Scientist: The target is a BclA C-terminal domain-containing protein from Phascolarctobacterium, or possibly one domain of it: MACNQKSALTTVATAAQTVAANGFVNFPTNNLLTGVAIGHVAGSTSVNLIRGLYLVTLNADVTPTAAGDIGLQLVRNGVTVPGAEATVTGATGDTYNIGFATLIRVLPSCCVINNNSELQVQATAAGTISNASLSVVRLA

The starting design is a 65-residue minibinder: DDDDDDQDDEEALEELTPTERKLVMLARKFAMLMKKNNGGKTTKKGSKKQKQLQQQLIEFIMKFQ

Here is the predicted structure of the unmutated complex.
Amino acid sequence: MACNQKSALTTVATAAQTVAANGFVNFPTNNLLTGVAIGHVAGSTSVNLIRGLYLVTLNADVTPTAAGDIGLQLVRNGVTVPGAEATVTGATGDTYNIGFATLIRVLPSCCVINNNSELQVQATAAGTISNASLSVVRLA
Amino acid sequence: DDDDDDQDDEEALEELTPTERKLVMLARKFAMLMKKNNGGKTTKKGSKKQKQLQQQLIEFIMKFQ
């Protein structure tokens, strides 16, 4: 029990990065990475999860390139996760704080050797992402 | 045709302890607060407060050993 810490990740992107529409947010700095169920290589866009129930939270500042809707959404294995998104209607160059939290269930699969789930944070429109913090905690 | 009669789905739903259920409920409440605060321009102070709440939630969950 003491050697089996809950798996958790807090990975951050404090510096501004420009992301195209449908592009993925890069997370260069792991402030917290414990346990074995959550994998993230600092500087990648991907978080890998094995089976389990996870709380995923994101907070970030977004600055749209063009007036209109800009948001961040969670993508699992290339497919949007329903309800795991936040969107704002904004003006070019204005900075908005957005975030979401969701539960993710990664089911065991007897038919897939690589049954991990790859999570990424996707921008829905072009803009600058700054002060981003993604946290993932395995609850069970 | 039942789309949810897979036995793995039922067994994949892990039992949560009472403490874990409280954490999930707290996390959902936090998610609702974040969603409620989306959609407006943020000040630097407001953005910091949301990040502090996110961090406090994660730290609270991590103290759970």

What is the site like?

Colleague: It is mostly strands, mixing hydrophobic target residues such as Phe100 and Val137 with polar ones such as Asn97 and Ser133. Every structure and change in binding here is computed, not measured.

Scientist: Round one is K51Q, in the binder's second helix. The start has no reliable pose, so the lysine's contacts are unknown. Is this bad news for binding?

Colleague: No, the prediction is good news, and it becomes the running best. Gln51 rests against target Ser133, where a shorter, uncharged side chain may fit more easily.

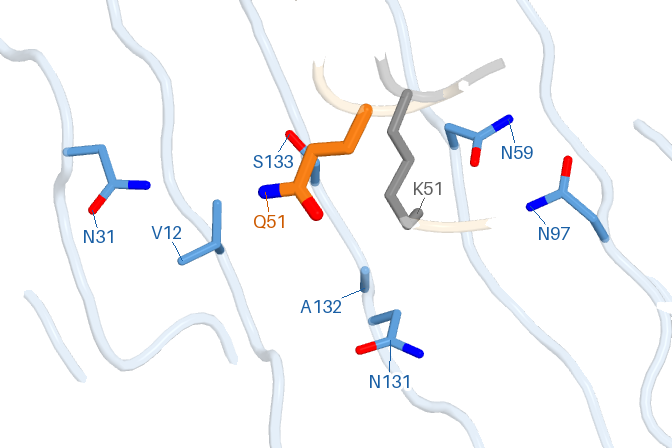
K51Q near target Asn131 and Ser133, with the old side chain gray, the new one orange and target residues blue. In every panel, a dashed line is a polar contact in that particular model; a bond that most other predictions lack is treated as absent in the text.

Scientist: Next door, binder Gln50 only grazes target Asn59 and Asn97. Should Q50K count as a gain-of-binding variant?

Colleague: Yes, it gains predicted binding and is kept. Lys50 packs against and hydrogen-bonds to target Asn97, probably thanks to its longer reach. Binder Thr42 also picks up target Asp61.

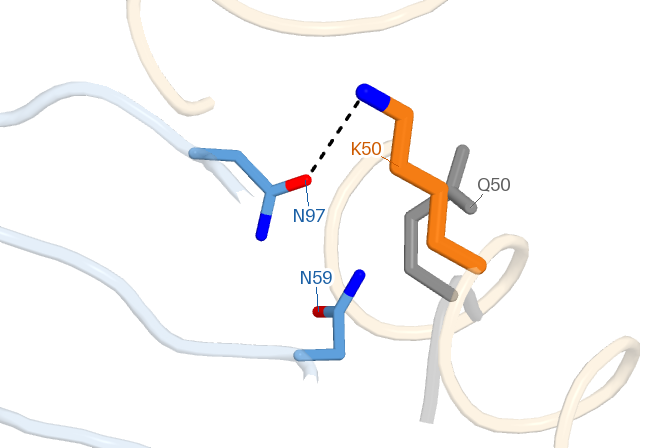
Q50K with target Asn59 and Asn97.

Scientist: Round three combines R28H, Q51V and I61L. Binder Arg28 brushes target Leu103, Gln51 now hydrogen-bonds to the backbone of target Asn131, and Ile61 lies against target Val137 and Leu139. Is this an improvement over the running best?

Colleague: No, it's a large predicted step backward, with no dependable pose. Valine cannot make glutamine's hydrogen bond, but any of the three could be responsible.

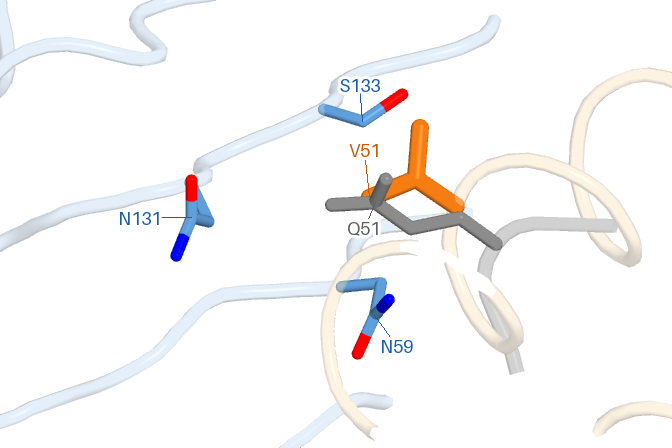
Q51V with target Asn59, Asn131 and Ser133.

Scientist: Now L23R, V24M and Q55R. In the first helix, binder Leu23 contacts target Leu139, and Val24 skims target Leu53, Leu103 and Leu139. Binder Gln55 grazes target Thr10. Do these improve complementarity?

Colleague: No, modelled binding worsens and the pose becomes uncertain. Charge beside a hydrophobic patch may be costly, though L23R isn't tested alone.

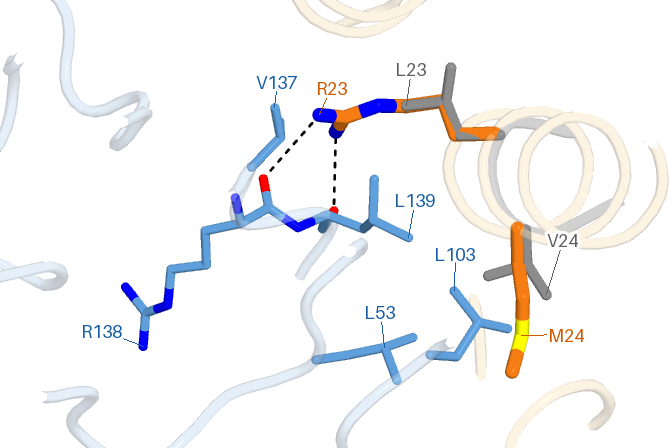
L23R and V24M with target Leu53, Leu103 and Leu139.

Scientist: Asn38, in the binder's connecting loop, leans on target Ile98 and hydrogen-bonds to the backbone of target Gly99. Is N38H likely to make the binder stickier?

Colleague: No, it's predicted to be far less sticky, with no clear placement. The ring may be too bulky so near the target's backbone.

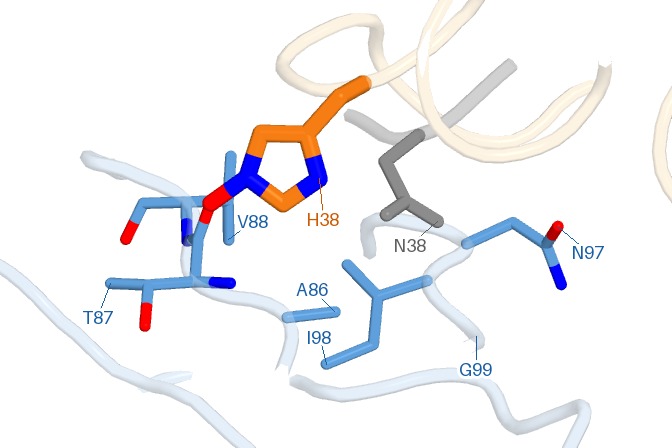
N38H with target Ile98 and Gly99.

Scientist: Round six brings M34I, K41Y and I61K. Binder Met34 covers target Gly99 and Phe100, Lys41 meets target Tyr96 and forms a salt bridge with Asp94, and Ile61 sits on target Val137 and Leu139. Is that bad news?

Colleague: Yes, very bad news for predicted binding, and the pose is unresolved. Lysine on a hydrophobic surface is a plausible culprit, but the effects can't be separated.

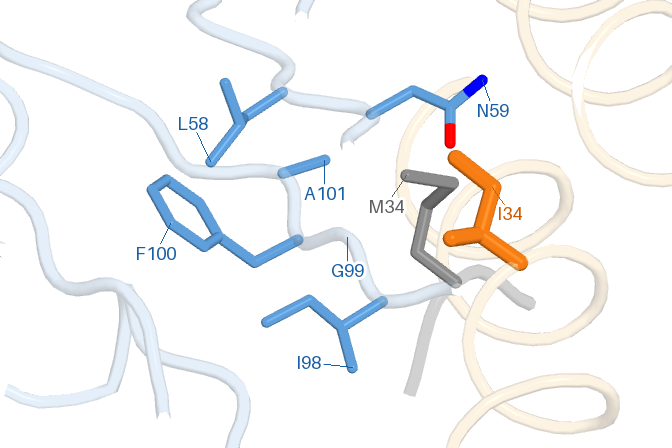
M34I with target Gly99, Phe100 and Ala101.

Scientist: Binder Ser47, in the second helix, hydrogen-bonds to target Asp61. Does S47R gain binding?

Colleague: No, it loses predicted binding. Arginine could in principle pair with aspartate, and without a trustworthy pose the loss goes unexplained.

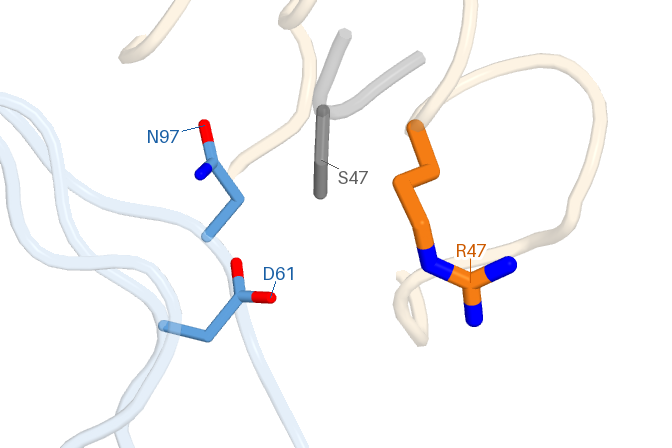
S47R with target Asp61 and Asn97.

Scientist: Next come L23E, F30L and Q54N. Binder Leu23 touches target Leu139, Phe30 packs against target Thr57 and Ala101, and Gln54 hydrogen-bonds with target Thr57, Ser133 and Ser135. Do they beat the running best?

Colleague: No, the model shows a big step backward and no settled pose. Shorter side chains at 30 and 54 might fall short of their partners, or the charge at 23 might hurt.

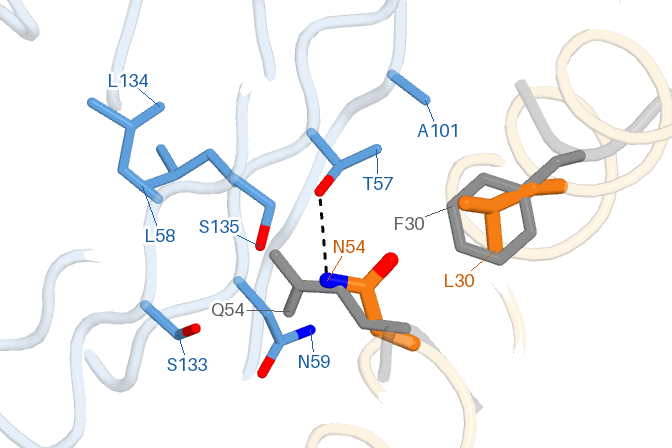
Q54N and F30L with target Thr57, Ala101, Ser133 and Ser135.

Scientist: Round nine returns to binder Asn38, against target Ile98 and Gly99. Does N38S improve complementarity?

Colleague: Yes, computed binding improves greatly, and it's carried forward. Ser38 keeps the hydrogen bond to target Gly99's backbone while giving up Ile98. Taken with histidine's result, that suggests a cramped spot favoring a small polar residue.

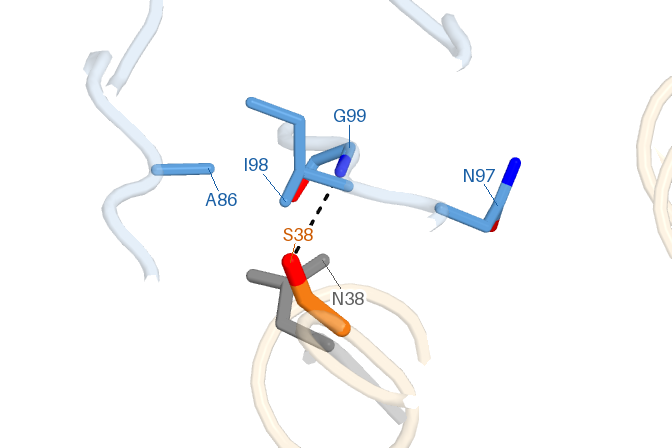
N38S with target Ile98 and Gly99.

Scientist: Then E20Q, L53E and M62L. Binder Glu20 rests on target Ala140, binder Leu53 has no lasting contact, and Met62 touches target Lys6, Ala8 and Val137. Is the binder likely stickier?

Colleague: Yes, it's expected to be stickier, and all three stay. Their contacts are unchanged, though binder Gln54 gains packing against target Ser133. That neither clearly explains the gain nor singles out a mutation.

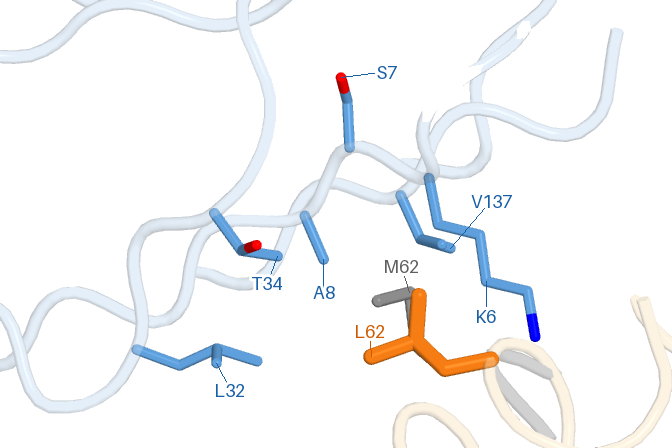
M62L with target Lys6, Ala8 and Val137.

Scientist: Binder Gln51 touches target Ser133 and bonds to Asn131's backbone. Is Q51E bad news?

Colleague: No, the prediction is neither good nor bad, so glutamine stays. Glu51 keeps the packing but loses the hydrogen bond, which therefore seems dispensable.

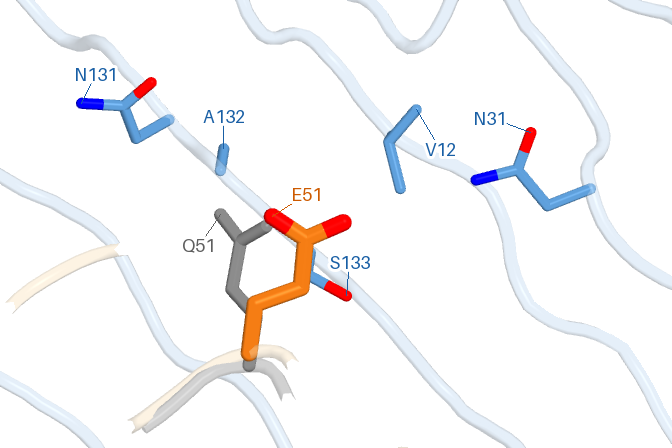
Q51E with target Asn131 and Ser133.

Scientist: Round twelve is M34V, G40H and K41Y. Binder Met34 spans target Gly99, Phe100 and Ala101, Gly40 pairs backbone to backbone with target Asn97, and Lys41 has its salt bridge to target Asp94. Is this a gain-of-binding variant?

Colleague: No, predicted binding is neutral, and none is kept. Val34 loses target Ala101, His40 retains the backbone pairing, and Tyr41 packs against target Asp94 and Tyr96 without the salt bridge. The loop may depend more on its backbone than on these side chains.

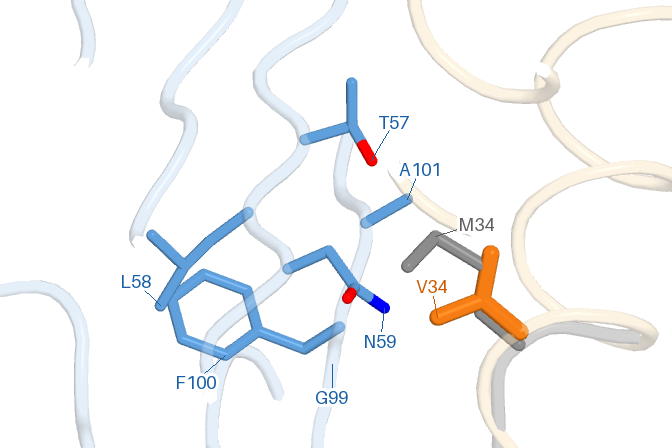
M34V with target Gly99, Phe100 and Ala101.

Scientist: In the second helix, binder Ile58 lies on target Ser135 and Val137. Is I58V an improvement?

Colleague: No, it's modelled as on par, so isoleucine remains. Val58 loses target Ser135 but keeps Val137, perhaps the contact that matters more.

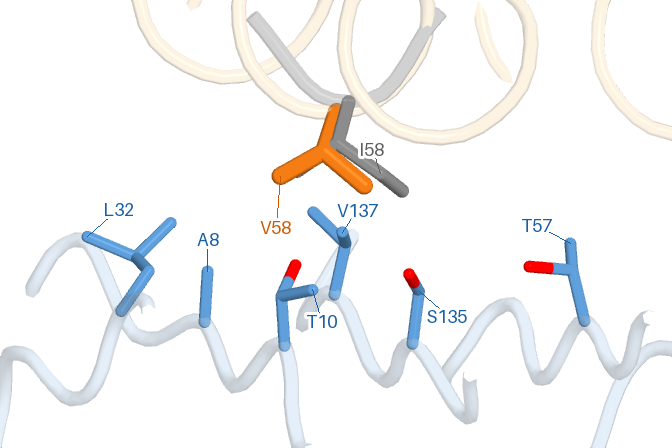
I58V with target Ser135 and Val137.

Scientist: Now D4E, T42A and L57M. Binder Asp4 has no stable contact, and Leu57 grazes target Leu55. Binder Thr42 nestles among target Asp61, Thr95, Tyr96 and Asn97, pairing backbones with Thr95. Does complementarity improve?

Colleague: Yes, predicted binding improves, and all three join the running best. Their contacts persist, while binder Gln54 loses its hydrogen bond to target Ser135. Alanine may seat the loop more easily, but the contacts don't reveal the cause.

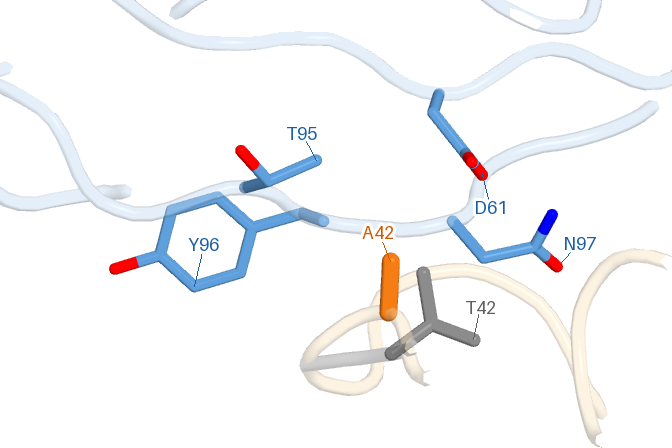
T42A with target Asp61, Thr95, Tyr96 and Asn97.

Scientist: S47R comes up again on this newer design, where the serine still bonds to target Asp61. Is it likely stickier?

Colleague: No, predicted binding is about unchanged, and it's left out. Arg47 forms a salt bridge with target Asp61 and touches Asn131, but binder Gln51 loses its contacts and Ala42 leaves Asp61. Gains and losses may cancel. The same mutation fared worse earlier, so the surrounding sequence seems to matter.

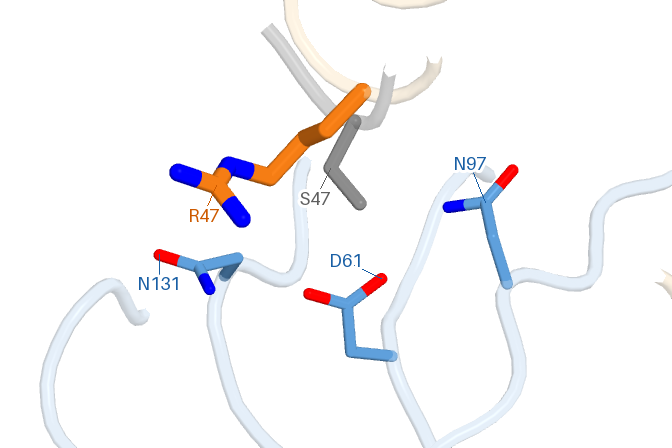
S47R with target Asp61, Asn97 and Asn131.

Scientist: Binder Gly46, in the second helix, makes no steady contact. Is G46R bad news?

Colleague: No, neither good nor bad in the prediction, and glycine stays. Arg46 only brushes target Asn97, probably too lightly to matter.

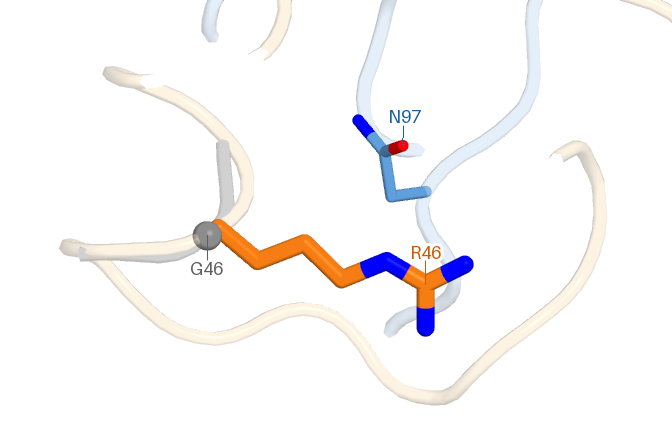
G46R with target Asn97.

Scientist: Which design is best overall?

Colleague: The one from round fourteen, carrying D4E, E20Q, N38S, T42A, Q50K, K51Q, L53E, L57M and M62L. It has a confidently modelled interface and far better predicted binding than the start: DDDEDDQDDEEALEELTPTQRKLVMLARKFAMLMKKNSGGKATKKGSKKKQQEQQQMIEFILKFQ

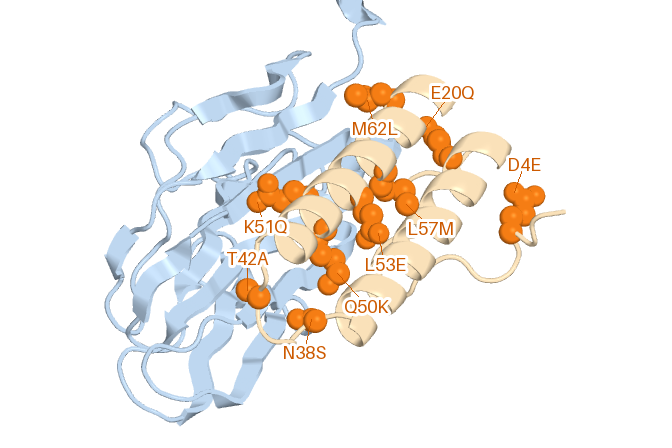
The final complex, with the target pale blue, the binder pale orange and side chains that differ from the start as orange spheres.

Scientist: So what does this target want from a binder?

Colleague: The predictions favor a loop whose backbone, at binder positions 39, 40 and 42, pairs with target Asn97 and Thr95, with a small hydrogen-bonding residue at 38. Lys50 reaches target Asn97, while Gln51, Gln54 and Gln55 suit the polar surface around target Asn131, Ser133, Ser135 and Thr10.

Hydrophobic side chains carry much of the rest: binder Ala27, Phe30, Ala31 and Met34 around target Phe100, Ala101 and Leu103, and Ile58, Ile61 and Leu62 around target Val137.

The predictions argue against a bulky ring at 38 and give no reward for arginine at 46 or 47. Charge at 23 or 61 and shortening 30 or 54 also look risky, though those appear only in combined mutations.